Mutating a nanobody against Protein NO VEIN C-terminal domain-containing protein

The target is Protein NO VEIN C-terminal domain-containing protein, from Morganellaceae.

Target sequence: MNNIKKKGYHREHIYPNESFVQESIEKHFISKGFDIENKPNVDLSCVHPESRESWMIEAKGQSKSIGVDFKTAIGQIIFRMDNDDYKYGIAVPNTKQYLAQINKVPDLVIERLRLVFFVVSEDGSVSTLN

Starting nanobody, numbered sequentially along the chain: QGQLVESGGGLVQPGGSLRLSCADAGSLFALLYMGWYRQAPGKERELVARISFKGNTKYADFVKGRFTISRDNAKSTLYLQMNSLKPEDTAMYYCAKVSVIGFGGGGDYWGQGTRVTVSA

The predicted pose of the binder on its target:
Amino acid sequence: MNNIKKKGYHREHIYPNESFVQESIEKHFISKGFDIENKPNVDLSCVHPESRESWMIEAKGQSKSIGVDFKTAIGQIIFRMDNDDYKYGIAVPNTKQYLAQINKVPDLVIERLRLVFFVVSEDGSVSTLN
Amino acid sequence: QGQLVESGGGLVQPGGSLRLSCADAGSLFALLYMGWYRQAPGKERELVARISFKGNTKYADFVKGRFTISRDNAKSTLYLQMNSLKPEDTAMYYCAKVSVIGFGGGGDYWGQGTRVTVSA
């Protein structure tokens, strides 16, 4: 079955829209042995059943307001940073506009928040930048 | 499988210099945190130096100002200038993507390494 049946994922999965990015990051973590958690108000929450490595990730896709969407993703992920056991990330498509946004984030912020960026390519592959 | 190719290693006398290079064929090099790691025989791999995509550097204590990490994003190339080499610097040197969560290095983003031998 190729169609996603979860609510919010019935839209077309055309790169670089958000549903494509979401599906790609989910498949990425599933392929590494993670289980998806049912947590409200987060795009992806997952945990590895053996190592207990845990992630919360916000996904963004192409839109008319990339800069606003990127800043919103940062704000959304910051509000979820209430658990020291979790790792936190933002997944975006491999487009010049999103890469430019990532390049604007200060090194100090990335390192203090331990914020991880994932970049999703057209073939669905996921690259971890940091 | 690796997209990273190290070069520039060799045999040098104590006090000598080498410049290591690491070419990345990937299109995202300019956004990667990059680093040099080394592994001496019988020891664990250890971080030597790392550089953020904005050029912020950190060095292992044993470097003590002798090495300089740099990057050329236009050429997708990472460098390590090693001066005042000592016999204890003898190791395989690897370039790799560096994780901000833990500076142990990226799994599938390692090169095959370049050997540095410093002998009296």

All structures and binding outcomes here are computed predictions, and none has been measured.

The first trial is Leu31Tyr in the binder's CDR1, where leucine rests against target Leu99, Asn103 and Leu129. The predicted verdict is improved binding, and the variant becomes the incumbent, the design on which further mutations are made. Tyr31 keeps the two target leucines but leaves Asn103, and binder Leu28 loses target Leu129. Binder Tyr33 gains a main-chain hydrogen bond with target Leu129, and binder Phe53 meets target Leu129 and Asn130. The benefit may come from this resettling of the neighbours.

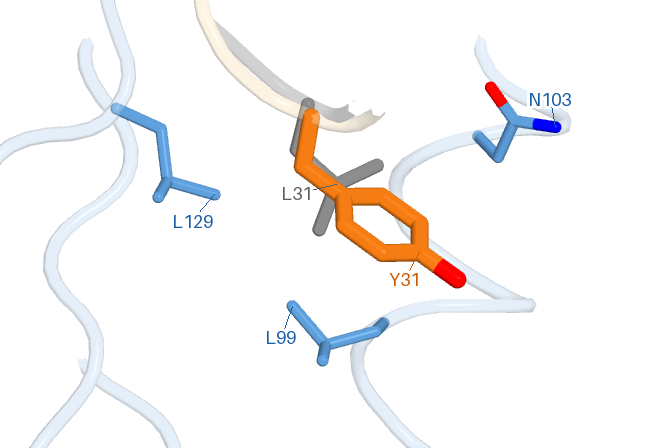
Leu31Tyr beside target Leu99, Asn103 and Leu129, with the old side chain gray, the new one orange and target residues blue. The close-ups each come from a single predicted structure, whose polar contacts are dashed; only those that persist from model to model count as bonds in the text.

The second trial is Gly102Tyr in CDR3, where glycine has no lasting contact with the target. The computed direction of binding is upward, and the mutation is kept. Tyr102 hydrogen-bonds to target Glu53 and lies against both it and Lys87, although binder Tyr31 loses target Leu129 and binder Ile101 loses target Trp55. A ring tipped with a hydroxyl probably suits these charged strand residues, covering their carbon stems while offering a polar partner.

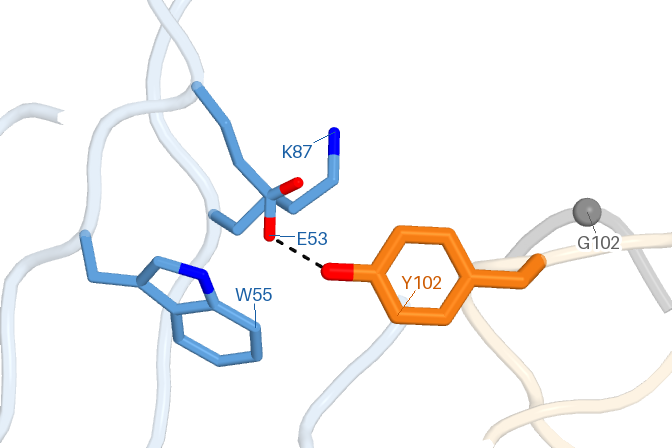
Gly102Tyr with target Glu53, Trp55 and Lys87.

The third trial is Lys54Val/Lys97Trp. In CDR2, Lys54 hydrogen-bonds to the backbone of target Asn103, Lys104 and Val105. In CDR3, Lys97 bonds to the backbone of target Thr128 and touches Thr128 and Leu129. In this variant the binder's modelled hold is far weaker, so the incumbent stays. No reliable placement on the target emerges. Losing two flexible donors to backbone carbonyls is a plausible cause, but their effects cannot be separated.

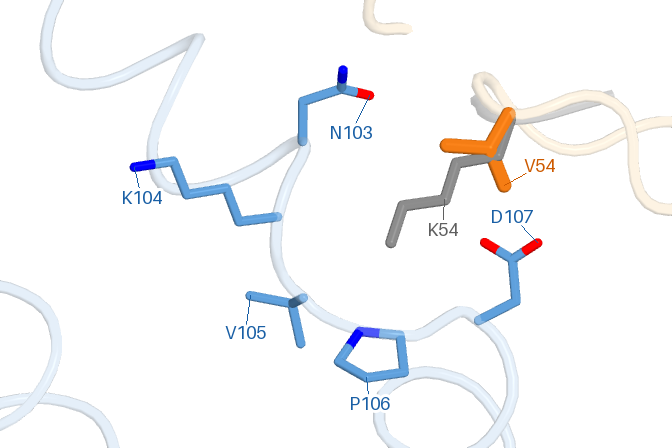
Lys54Val, with the variant laid onto the earlier design's pose, beside target residues Asn103 to Asp107.

The fourth trial is Ser99Asn, at a CDR3 serine that only grazes target Asn130. Binding is expected to decrease relative to the incumbent, and serine is retained. Asparagine makes the same marginal contact. Binder Tyr31 regains target Leu129, but binder Tyr33 and Tyr102 stop packing against target Glu111 and Glu53, respectively. The larger side chain may shift the loop, though its own contacts explain little.

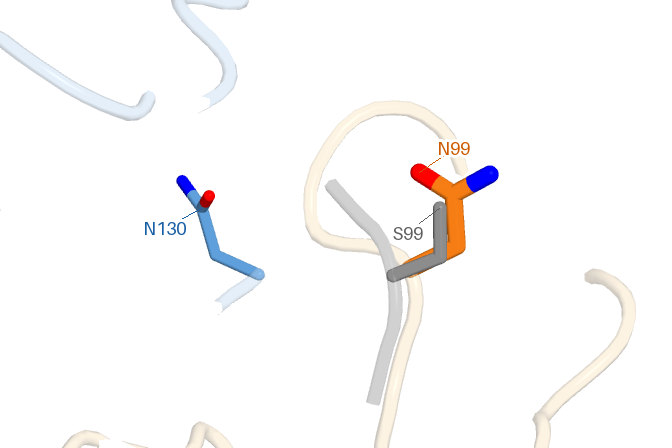
Ser99Asn with target Asn130.

The fifth trial is Phe103Trp/Gly106Ser, at two CDR3 positions with no persistent target partner. Predicted affinity roughly matches that of the incumbent, which remains in place. Trp103 reaches target Glu111, while Ser106 stays free. Binder Tyr31 picks up target Leu129, and binder Tyr102 loses its packing against target Glu53, so gains and losses may cancel.

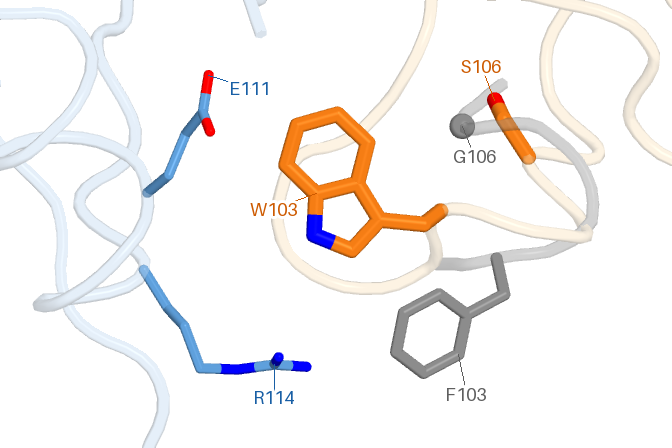
Phe103Trp/Gly106Ser with target Glu111 and Arg114.

The sixth trial is Leu32Tyr in CDR1, where leucine sits against target Leu129. The computed verdict is reduced binding, and the mutation is dropped. Tyr32 still touches that leucine, now joined by binder Tyr31. However, binder Tyr33 loses its main-chain bond to target Leu129, and binder Lys97 no longer lies against target Thr128. The bulkier ring probably holds the two backbones apart.

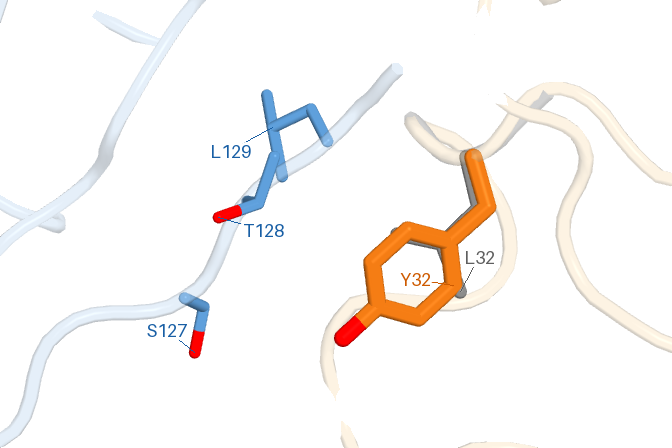
Leu32Tyr with target Ser127, Thr128 and Leu129.

The seventh trial is Phe103Lys/Gly104Asp in CDR3, where neither original residue steadily touches the target. Predicted binding moves upward, and both mutations enter the incumbent. Neither new residue engages the target, and the other contacts are unchanged, so they do not explain the gain. An effect on loop conformation is possible, but neither mutation can be credited alone.

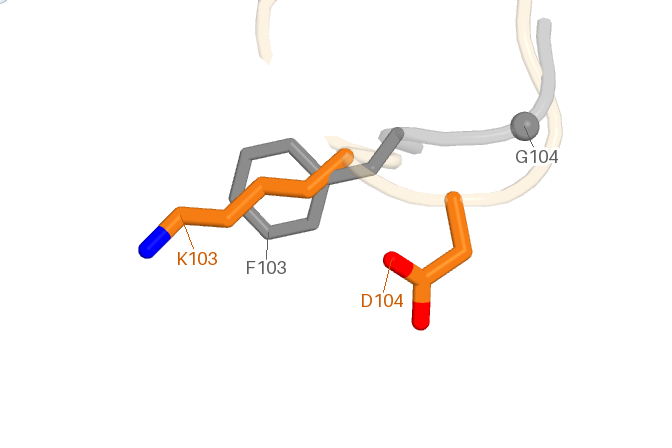
Phe103Lys/Gly104Asp, with no target residue near enough to be drawn.

The eighth trial is Ile101Asp. This CDR3 isoleucine nestles against target Lys87, Arg114 and Val116, and its backbone hydrogen-bonds to Arg114. The variant's predicted hold is weaker, and isoleucine stays. Aspartate merely brushes target Lys87. Binder Val100 gains contact with target Ile110 and Glu111, but binder Tyr102 leaves target Glu53, and a salt bridge from binder Lys58 to target Glu111 breaks. Despite the basic residues nearby, a carboxylate seems ill suited to this partly nonpolar site.

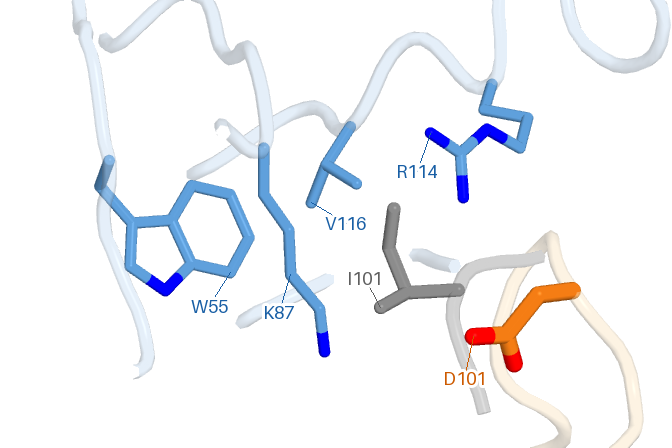
Ile101Asp with target Trp55, Lys87, Arg114 and Val116.

The ninth trial applies Ser99Asn to the present incumbent, whose serine still only skims target Asn130. Binding is expected to fall far below that of the incumbent, which is retained. Asparagine again adds no contact of substance. Binder Lys54 meets target Asn103 and binder Lys103 meets target Arg114, but binder Tyr102 loses both its hydrogen bond and its packing with target Glu53. Both trials of this mutation disturb that pairing, which suggests an indirect cost passed along CDR3.

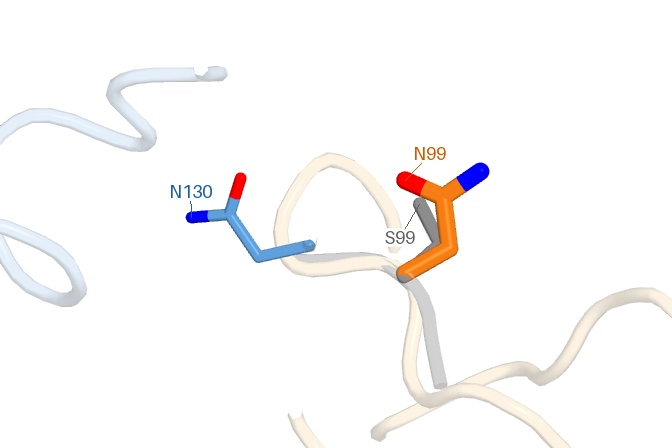
Ser99Asn beside target Asn130.

The tenth trial is Tyr31Val/Ser52Lys. Tyr31 leans on target Leu99, and Ser52 in CDR2 hydrogen-bonds to target Asp107. Computed affinity is greatly decreased relative to the incumbent, and the pair is discarded. The variant cannot be positioned with confidence, so its contacts are unknown. Lysine may be too long for the space serine fills, or valine may support CDR1 poorly.

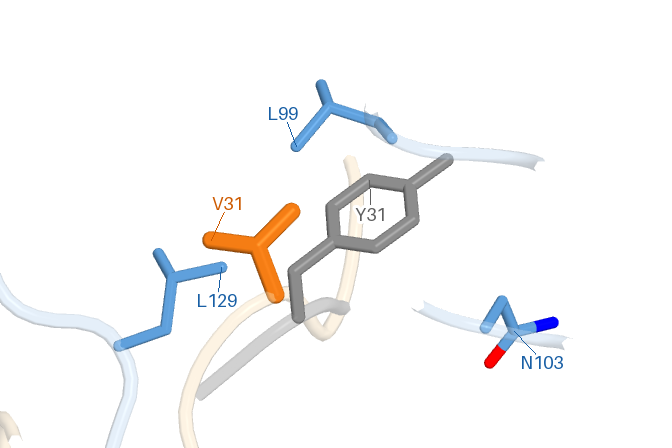
Tyr31Val, with the variant laid onto the earlier design's pose, beside target Leu99, Asn103 and Leu129.

The eleventh trial is Ile101Thr, replacing the side chain that touches target Lys87, Arg114 and Val116. The modelled verdict is reduced binding, leaving the incumbent as it is. Threonine keeps only Lys87 of these partners, and the backbone bond to target Arg114 disappears. Binder Tyr102 also parts from target Glu53. As with aspartate, a polar group here appears to unseat the neighbouring tyrosine.

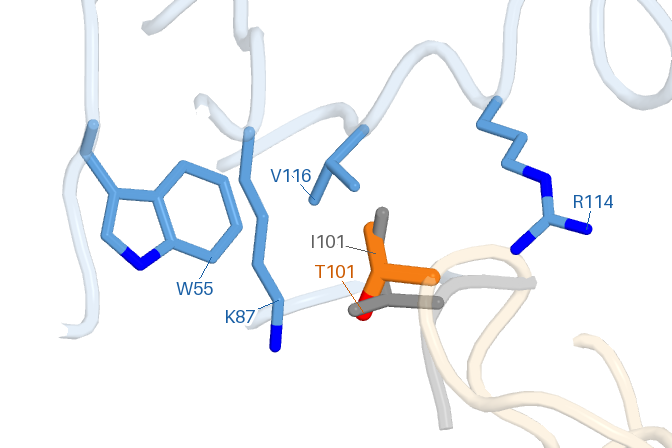
Ile101Thr with target Trp55, Lys87, Arg114 and Val116.

The twelfth trial is Ile101Ala, at the same site against target Lys87, Arg114 and Val116. Predicted binding shows no clear movement, and the incumbent keeps isoleucine. Alanine touches target Trp55, its backbone bonds to target Lys87 and Arg114, and binder Tyr102 stays engaged. Binder Ser99 and Val100 gain contacts with target Asn130 and Ile110, respectively, while binder Tyr33 loses its bond to target Glu111 and binder Phe53 leaves target Leu129 and Asn130. Nonpolar character and backbone placement thus seem to matter more than bulk at position 101.

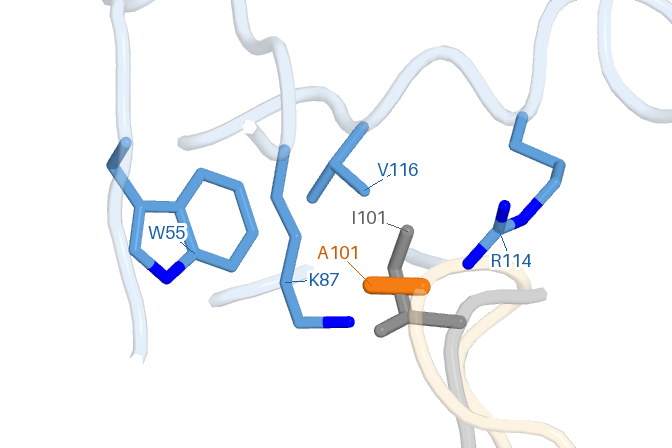
Ile101Ala with target Trp55, Lys87, Arg114 and Val116.

The thirteenth trial is Tyr33Arg in CDR1. The tyrosine hydrogen-bonds to target Glu111, lies against Glu111 and Asn130, and pairs its backbone with that of target Leu129. The variant's computed hold is much weaker, so tyrosine remains. Arginine trades all these contacts for a salt bridge with target Asp107. Although some contacts form elsewhere, binder Arg50 loses its salt bridge to target Glu111, binder Ser52 its bond to target Asp107, and binder Phe53 its contact with target Ile102. The new charge probably disrupts an acidic patch that already has partners.

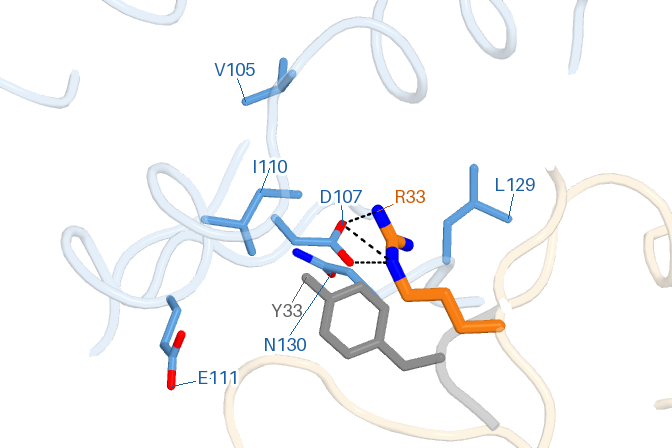
Tyr33Arg with target Asp107, Glu111, Leu129 and Asn130 among the residues drawn.

The fourteenth trial is Tyr102Ser, at the ring that hydrogen-bonds to target Glu53 and covers Glu53 and Lys87. Binding is expected to decrease, and the incumbent stands. Serine finds no steady partner, though binder Ile101 recovers target Trp55. Together with the earlier glycine, this suggests that the position needs reach and surface, which a hydroxyl on a short side chain cannot supply.

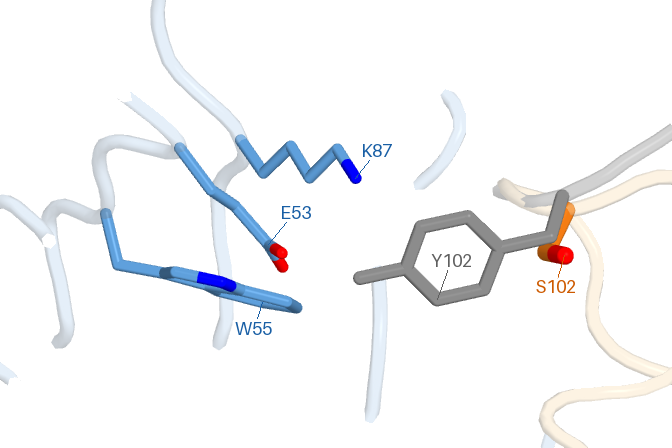
Tyr102Ser with target Glu53, Trp55 and Lys87.

The fifteenth trial is Tyr31Leu/Lys103Trp. Binder Tyr31 touches target Leu99, and binder Lys103 has no stable contact. Predicted affinity is lower than the incumbent's, and neither mutation is kept. Leu31 resumes its contacts with target Leu99, Asn103 and Leu129, and Trp103 meets target Glu111. Binder Tyr33 loses target Asn130 and its main-chain bond to target Leu129. This partly reverses the first trial and points toward position 31, although the tryptophan may contribute.

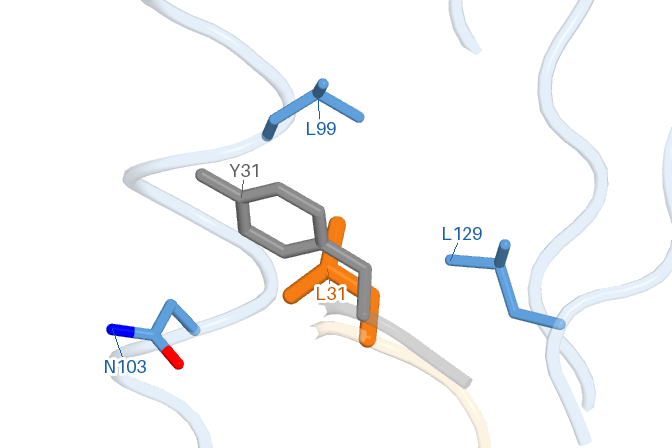
Tyr31Leu with target Leu99, Asn103 and Leu129.

The sixteenth trial is Tyr31Val/Tyr33His. Tyr31 contacts target Leu99, while Tyr33 engages target Glu111, Leu129 and Asn130. The predicted verdict is greatly reduced binding, and the incumbent is unchanged. Valine touches target Leu99 and Leu129, but histidine retains only target Asn130. Among other shifts, binder Arg50 loses its salt bridge to target Glu111, and binder Phe53 leaves target Leu129 and Asn130. Histidine may be too short to sustain the network around target Glu111, though the valine's share is unknown.

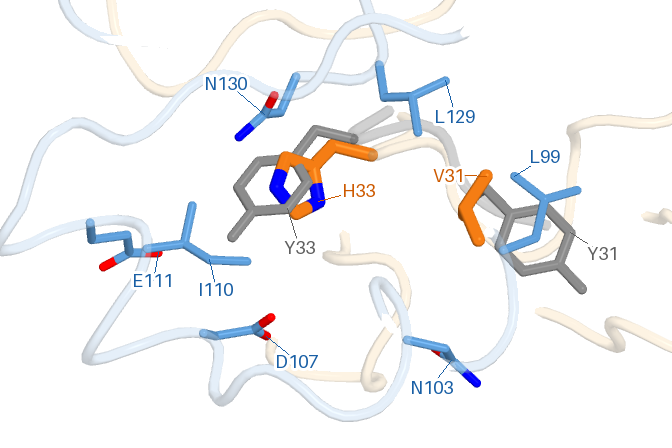
Tyr31Val/Tyr33His with target Leu99, Glu111, Leu129 and Asn130 among the residues drawn.

The best design overall is that of the seventh trial, carrying Leu31Tyr/Gly102Tyr/Phe103Lys/Gly104Asp. It is predicted to bind far better than the starting nanobody, and its interface is modelled with confidence.

Final sequence: QGQLVESGGGLVQPGGSLRLSCADAGSLFAYLYMGWYRQAPGKERELVARISFKGNTKYADFVKGRFTISRDNAKSTLYLQMNSLKPEDTAMYYCAKVSVIYKDGGGDYWGQGTRVTVSA

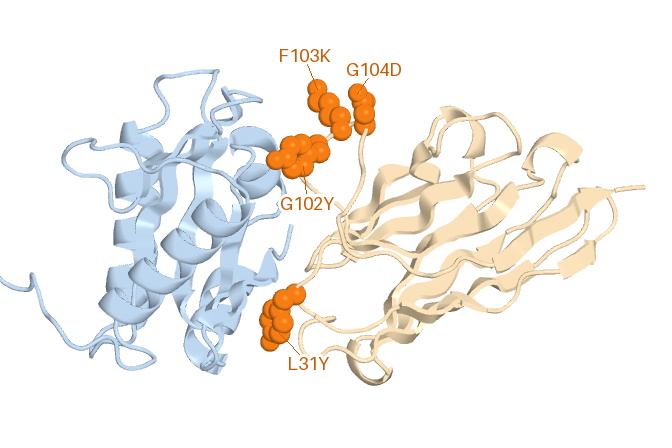
The whole final complex, with the target pale blue, the binder pale orange and the side chains that differ from the start as orange spheres.

The predictions favor a binder that pairs with the backbone at the end of the target chain, through binder Tyr33 to target Leu129, binder Val100 to target Asn130, and the side chain of binder Lys97 to target Thr128. Alongside, binder Leu28, Tyr31, Leu32 and Phe53 cover a nonpolar surface of target Leu99, Ile102, Ile110, Val119 and Leu129. Tyrosine is preferred to leucine at binder position 31, and the reverse holds at 32.

On the target's acidic helix, the favored arrangement has binder Ser52 bonded to target Asp107, and binder Tyr33, Arg50 and Lys58 around target Glu111, with binder Lys54 bonded to the preceding target backbone. In CDR3, the predictions favor serine over asparagine at 99, a nonpolar isoleucine or alanine at 101, and a tyrosine at 102 that reaches target Glu53 and Lys87. Binder Lys103 and Asp104 are favored together, for reasons the contacts do not reveal.

They disfavor aspartate or threonine at binder position 101, a short residue at 102, arginine at 33, and the pairs Lys54Val/Lys97Trp, Tyr31Val/Ser52Lys and Tyr31Val/Tyr33His. A new contact seldom improves predicted binding here when it displaces an existing hydrogen bond or salt bridge.